Target, the anti-sigma F factor antagonist: MQIDFEMTDEILIASLNGELDHHTGAVIREEIDKTIDAFHSRHLIFNFEKVSFMDSSGIGVIMGRYNKITQLGGKLLITGCNEYIDRILDMSGIYTIAVRMTTLEEAIEKMKTETSEEEVEGSDR

Starting nanobody: EVQLVESGGGLVQAGESLRLSCAASGSITSDYDAGWYRQPPGKQREGVAAILSDGETHYAESVKGRFAISKANAKNTVYLQMNSLRPEDTAVYYCKVWQDGRSYWGQGTQVTVSS

Computed backbone of the complex, before any changes:
Amino acid sequence: MQIDFEMTDEILIASLNGELDHHTGAVIREEIDKTIDAFHSRHLIFNFEKVSFMDSSGIGVIMGRYNKITQLGGKLLITGCNEYIDRILDMSGIYTIAVRMTTLEEAIEKMKTETSEEEVEGSDR
Amino acid sequence: EVQLVESGGGLVQAGESLRLSCAASGSITSDYDAGWYRQPPGKQREGVAAILSDGETHYAESVKGRFAISKANAKNTVYLQMNSLRPEDTAVYYCKVWQDGRSYWGQGTQVTVSS
């Protein structure tokens, strides 16, 4: 029921804690969208390490964020799923649109490599 | 083209405050979003605070309640008030502006917080 955000230049990391269902889905959607807009994030990493349950509302939250990120030209990565969540995402077809990563560290490293190849004007590094 | 110049960085002791300023010039309008990022030693640059053109503000969890972003549209200046500073707040702080599908960075200002 809680979301922790970490922002890099173009990457938003959303670490969810609890259940992603019809009770929590609307708030999670709203908070993620607001943070993407505020920091102009292009890429999104979902960290599901502490997600214990997901239903069809959760699939909708993921699909909506995929559509938003794709319109911004970015990628959606998903990491940290337990076996139950991982199977739901696989069977629902989510892994055909989102990049599956085993750990948050791997997802961050992958995006760091891609982000550093995409330099912006005026950056110190 | 928009140019950004940060100021207000320096060396302070833990618990003290600093106020950073970011003056925007060039083709800047009053309809921009702005943010502050920081790059701690040996780490990736991370978002700290953002303020939208409508005045809505957002913060990284690590600075909530201690930092406040604001803007003075008449001066095209963005501020970051940093209170209750901690050694882990040590970083180069960068201003960023988003306008008309483009983004612009300042060159950064060093903030060092000693214990």

The site centred on the target's helical stretch from Lys34 to Phe39 and the loop residue His40. It also took in the strand residue Met7, the acidic loop from Thr8 to Glu10, and Lys112 on another helix. The nanobody's CDR2 lay against the helix around Ala38, CDR1 and CDR3 met His40, and framework Gly47 formed a backbone hydrogen bond with target Met7.

Residues are numbered sequentially along each chain, not by an antibody scheme. All structures and shifts in binding were computed, and none was confirmed by measurement.

## Round 1: position 56

With tryptophan in place of Glu56 in CDR2, the nanobody was expected to bind far more weakly than the starting design. The glutamate had only grazed target Lys34. The variant could not be placed reliably on the target, so contacts did not explain the size of the loss.

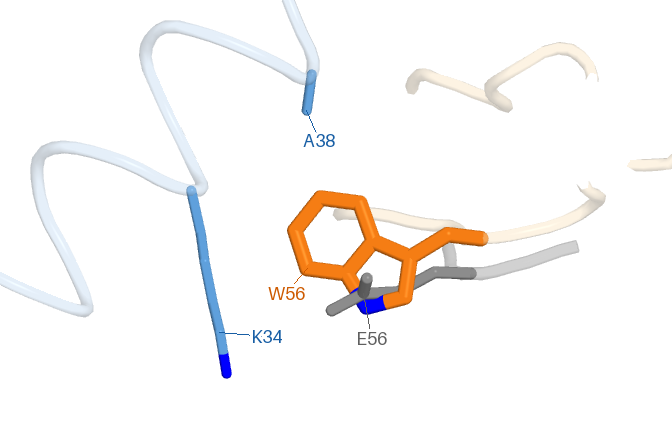
Tryptophan (orange) in place of binder Glu56 (gray), with target Lys34 and Ala38 (blue). Throughout, dashed lines are the polar contacts of just the one model drawn; only those that persist from model to model count as bonds in the text.

## Round 2: position 52

Predicted affinity improved over the starting design with glutamine in place of Leu52 in CDR2. Both side chains rested on target Ala38, leaving no clear explanation in the contacts, though a polar amide may have suited a partly exposed spot. Gln52 was carried forward.

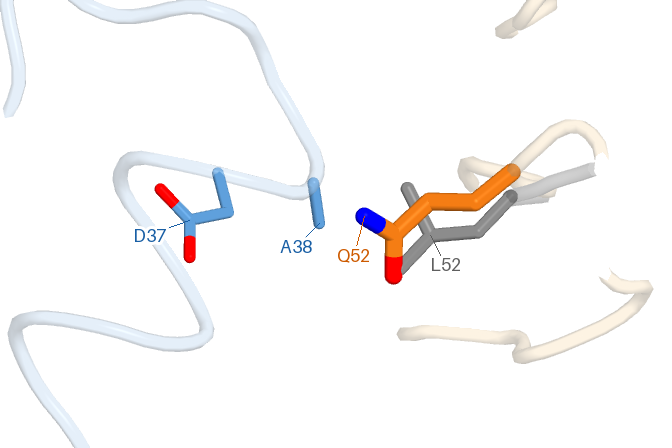
Glutamine in place of binder Leu52, with target Asp37 and Ala38.

## Round 3: position 33

Glutamate in place of Asp33 in CDR1 left modelled affinity about level with the best design so far. The longer acid kept the hydrogen bond to target His40 but no longer lay against it, suggesting that the bond mattered more than the packing. Asp33 stayed.

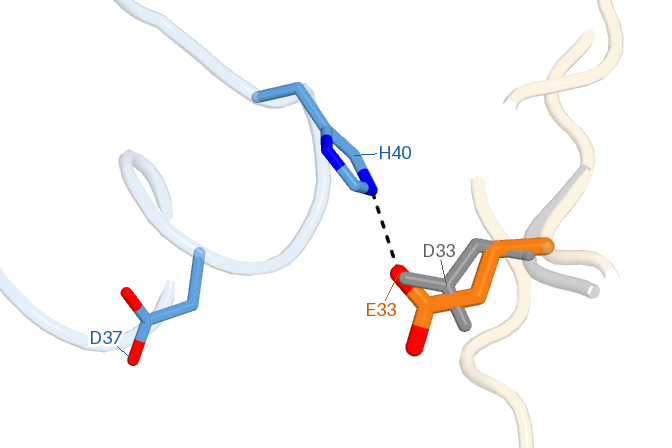
Glutamate in place of binder Asp33, with target Asp37 and His40.

## Round 4: position 98

With glutamine in place of Trp98 in CDR3, predicted affinity sank far below that of the best design so far. Tryptophan had covered target Phe39 and His40, whereas glutamine reached only His40, adding a hydrogen bond there. Binder Asp33 lost His40, and Lys96 lost its salt bridge to target Asp9. New framework contacts, from Tyr37 to target Phe39 and Arg45 to target Asp9, apparently did not compensate.

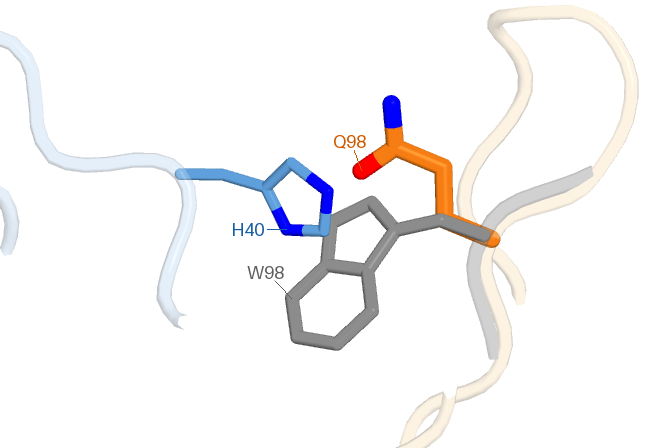
Glutamine in place of binder Trp98, with target His40 and the old binder laid onto the new pose.

## Round 5: position 33

Given leucine in place of Asp33, the variant was expected to fall far short of the best design so far in binding. No dependable pose emerged. Leucine's side chain cannot hydrogen-bond, so losing the bond to target His40 was a plausible cause.

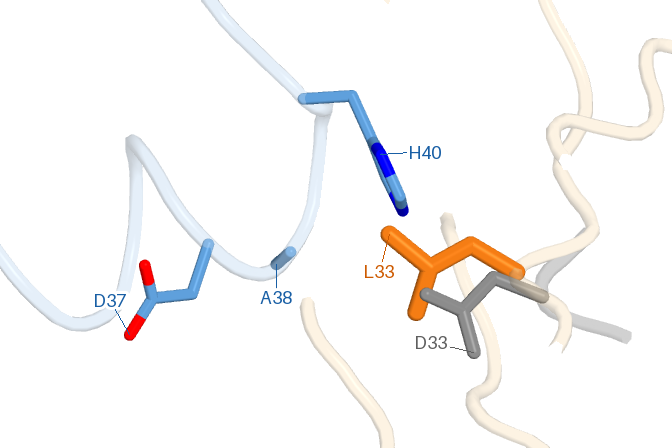
Leucine in place of binder Asp33, laid onto the earlier design's pose, with target Asp37, Ala38 and His40.

## Round 6: position 52

Computed affinity dropped sharply from the best design so far with phenylalanine in place of Gln52. The ring kept the contact with target Ala38 and also pressed on Asp37. A hydrophobic group beside that acid may have been unfavorable, consistent with glutamine having outdone leucine.

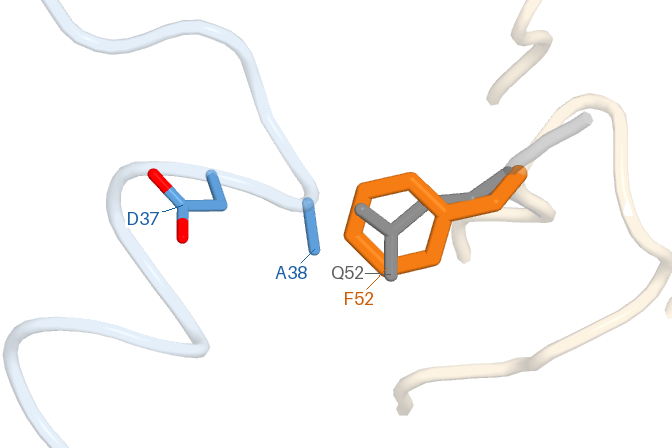
Phenylalanine in place of binder Gln52, with target Asp37 and Ala38.

## Round 7: position 98

Histidine in place of Trp98 gave a large loss in modelled affinity against the best design so far. The smaller ring touched target His40 but not Phe39, and the salt bridge from binder Lys96 to target Asp9 disappeared again. An aromatic ring alone seemed insufficient without tryptophan's reach.

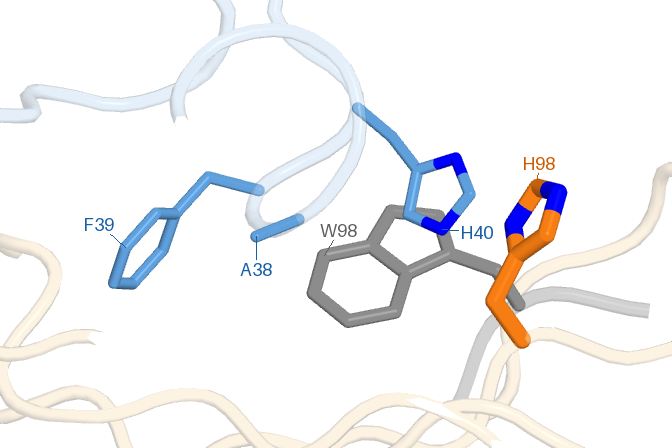
Histidine in place of binder Trp98, with target Ala38, Phe39 and His40.

## Round 8: position 58

With leucine in place of His58 in CDR2, predicted affinity rose above that of the best design so far. Histidine had hydrogen-bonded to target Thr35 and lain against Thr35, Ala38 and Phe39. Leucine settled against Lys34, Ala38 and Phe39, while binder Tyr37 gained contact with Phe39. Nonpolar fit on this helix face was probably worth more than the hydrogen bond. Leu58 was carried forward with Gln52.

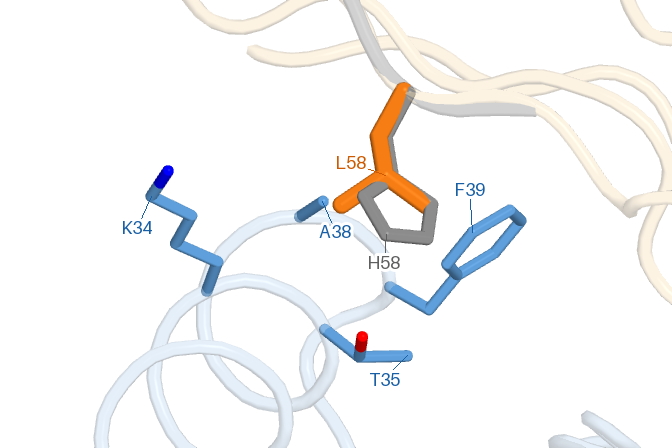
Leucine in place of binder His58, with target Lys34, Thr35, Ala38 and Phe39.

## Round 9: position 58

Given tryptophan in place of Leu58, the variant was expected to bind less well than the best design so far. The indole kept target Ala38 and Phe39, left Lys34, reached Met7 and hydrogen-bonded to Thr35. Binder Gln52, however, came off Ala38, so the added bulk may have disturbed how CDR2 sat on the helix.

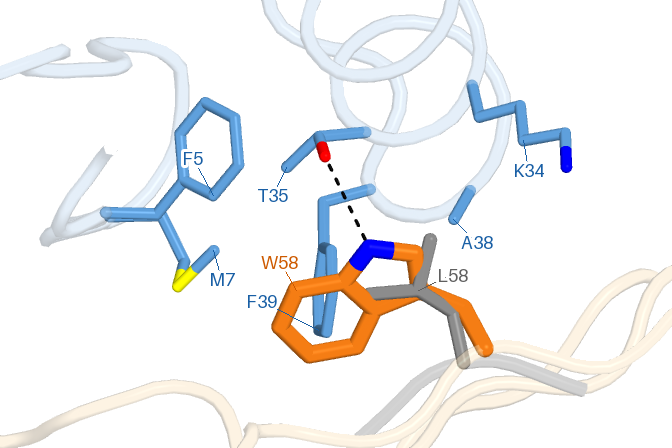
Tryptophan in place of binder Leu58, with target Phe5, Met7, Lys34, Thr35, Ala38 and Phe39.

## Round 10: position 98

Predicted affinity diminished relative to the best design so far with asparagine in place of Trp98. The short amide touched only target His40. Target Phe39 lost both this position and its packing with binder Tyr37, which bonded to its backbone instead. At target Asp9, binder Arg45 and Trp105 made new contacts, but the Lys96 salt bridge broke. Uncovering Phe39 again seemed costly.

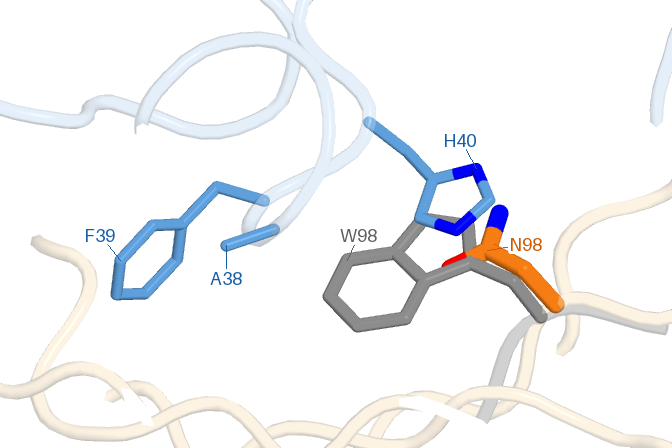
Asparagine in place of binder Trp98, with target Ala38, Phe39 and His40.

## Round 11: position 96

Arginine in place of Lys96 in CDR3 brought a gain in modelled affinity over the best design so far. Lysine had formed a salt bridge with target Asp9, whereas arginine hydrogen-bonded to the Asp9 backbone and paired with Glu10. Binder Arg45 took over the bridge to Asp9, Trp105 leaned on that same residue, and Leu58 reached target Thr35. The broad guanidinium group probably let the nanobody engage more of the acidic loop. Arg96 was carried forward with Gln52 and Leu58.

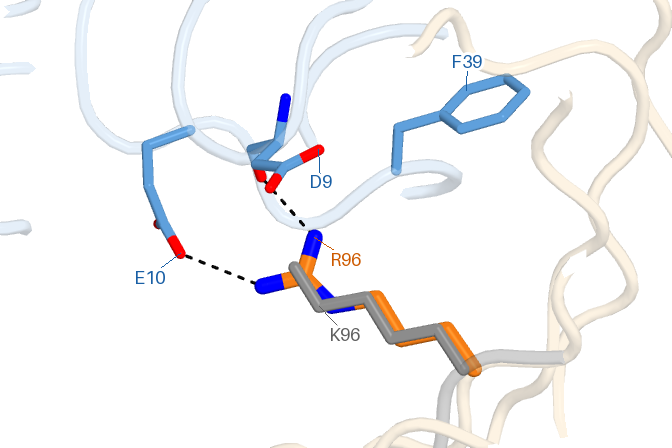
Arginine in place of binder Lys96, with target Asp9, Glu10 and Phe39.

## Round 12: position 33

With tyrosine in place of Asp33, predicted affinity fell far below that of the best design so far. Tyrosine touched target His40 without hydrogen-bonding to it, and binder Gln52 lost target Ala38. Packing on His40 appeared to be a poor substitute for the acid's bond.

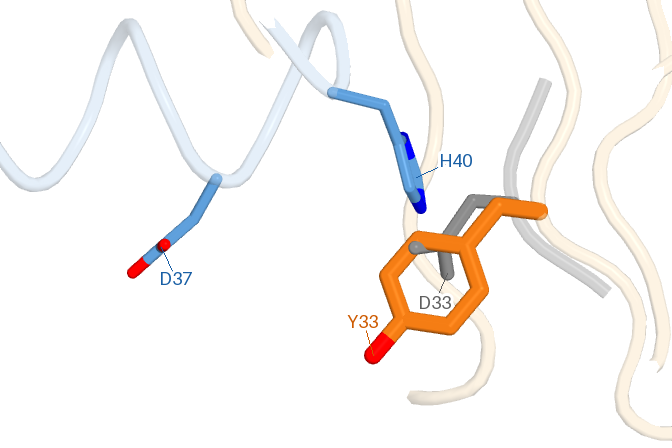
Tyrosine in place of binder Asp33, with target Asp37 and His40.

## Round 13: position 33

Given glutamate in place of Asp33, now alongside Leu58 and Arg96, the variant was expected to roughly equal the best design so far in binding. As before, the hydrogen bond to target His40 survived without the packing, so either acid seemed to serve. Asp33 stayed.

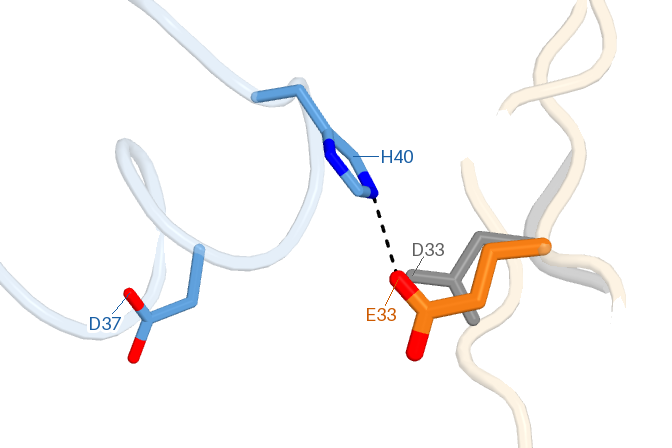
Glutamate in place of binder Asp33, with target Asp37 and His40.

## Round 14: position 98

Computed affinity was greatly diminished from the best design so far with serine in place of Trp98. The modelling found no trustworthy arrangement for the complex. Serine was presumably much too small to span target Phe39 and His40.

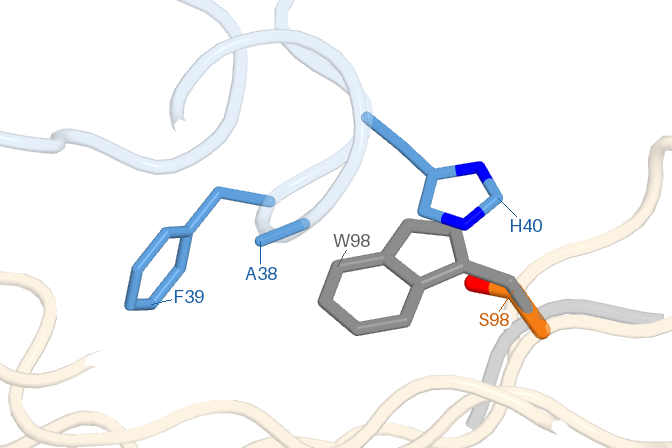
Serine in place of binder Trp98, laid onto the earlier design's pose, with target Ala38, Phe39 and His40.

## Round 15: position 33

Leucine in place of Asp33, repeated on the best design so far, again gave a large loss in predicted affinity. The pose was once more uncertain, suggesting that the gains elsewhere could not replace a polar partner for target His40.

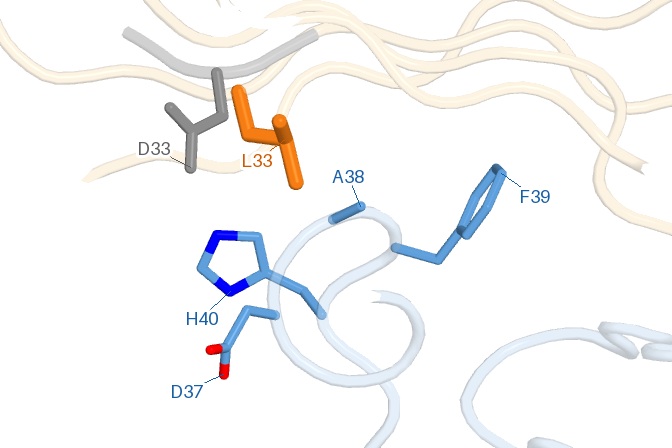
Leucine in place of binder Asp33, with target Asp37, Ala38, Phe39 and His40.

## Round 16: position 50

With isoleucine in place of Ala50 in CDR2, modelled affinity sank far below that of the best design so far. Isoleucine still touched target Ala38 and Phe39, but binder Tyr37 and Trp98 both lost Phe39, and Arg96 lost its salt bridge to target Glu10. The branched side chain probably wedged apart closely fitting surfaces.

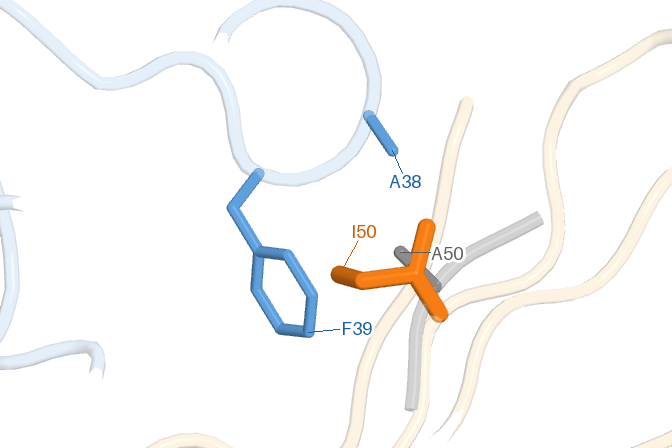
Isoleucine in place of binder Ala50, with target Ala38 and Phe39.

## Round 17: position 96

Given threonine in place of Arg96, the variant was expected to bind far less well than the best design so far. Short and uncharged, threonine made no lasting contact where arginine had held target Asp9 and Glu10, and binder Trp105 left Asp9. New backbone-mediated hydrogen bonds, from binder Tyr37 to target Asp9 and Arg45 to target Thr8, seemed a poor exchange.

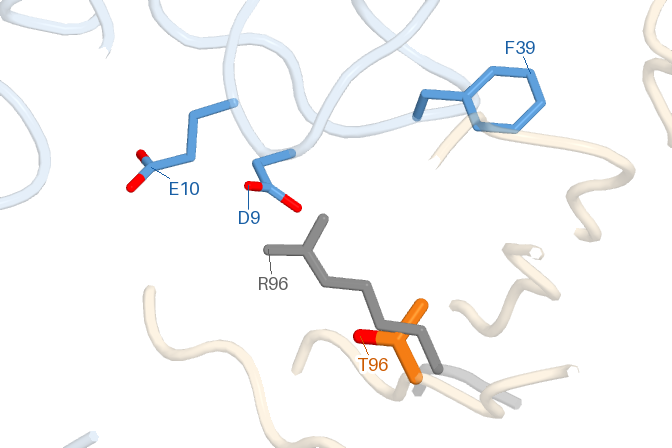
Threonine in place of binder Arg96, with target Asp9, Glu10 and Phe39.

## Round 18: position 96

Predicted affinity fell steeply from the best design so far with glutamate in place of Arg96. The variant had no reliable placement. Reversing the charge would remove the salt bridge and set an acid opposite target Asp9 and Glu10, making repulsion a likely contributor.

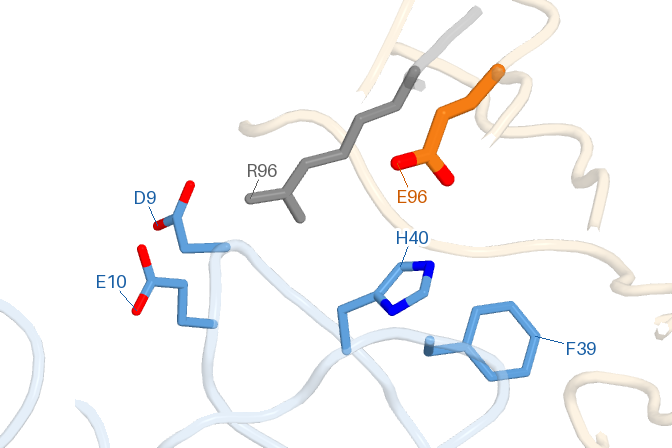
Glutamate in place of binder Arg96, with target Asp9, Glu10, Phe39 and His40.

## Round 19: position 50

Serine in place of Ala50 made essentially no difference to modelled affinity against the best design so far. It stayed against target Ala38 and Phe39 and added a hydrogen bond to the Ala38 backbone. Serine seemed small enough to fit, and its bond may only have repaid the cost of removing the hydroxyl from water. Ala50 stayed.

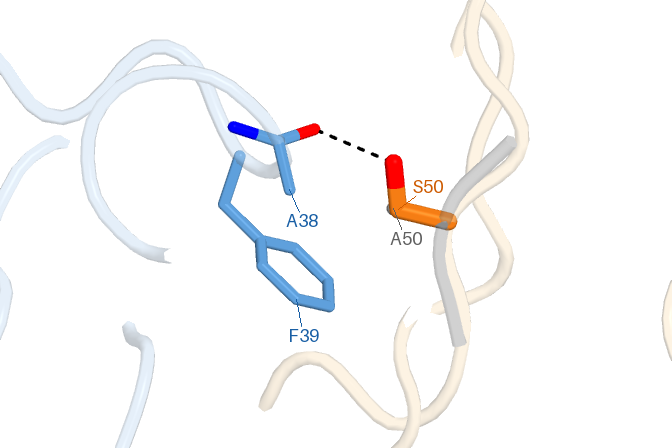
Serine in place of binder Ala50, with target Ala38 and Phe39.

## The resulting design

Best design overall: EVQLVESGGGLVQAGESLRLSCAASGSITSDYDAGWYRQPPGKQREGVAAIQSDGETLYAESVKGRFAISKANAKNTVYLQMNSLRPEDTAVYYCRVWQDGRSYWGQGTQVTVSS

It carried glutamine in place of Leu52, leucine in place of His58 and arginine in place of Lys96. It was predicted to bind far better than the starting nanobody, and its interface was modelled with confidence.

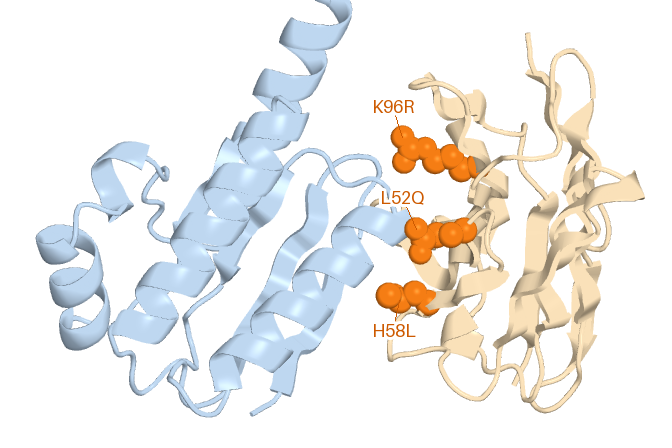
The whole final complex, with the target pale blue, the binder pale orange and the side chains that differ from the start as orange spheres.

## What this target wants

The predictions favored a binder that covered target Ala38 and Phe39 closely, with polar anchors at His40 and the acidic loop. Binder position 98 needed the broad ring of tryptophan to span Phe39 and His40, and every smaller replacement tried fared worse. Position 33 needed a hydrogen-bond partner for His40, with aspartate and glutamate about equal. Position 96 needed a positive charge facing target Asp9 and Glu10, preferably arginine, supported by framework Arg45 and Trp105.

Along the helix, the predictions favored a small residue at binder position 50 (alanine or serine), polar glutamine at 52 and medium-sized, nonpolar leucine at 58. They argued against leucine or tyrosine at 33, isoleucine at 50, phenylalanine at 52, tryptophan at 56 or 58, and a short neutral or acidic residue at 96. Added bulk was best avoided where it cost neighboring residues their contacts, even when the new side chain touched more of the target.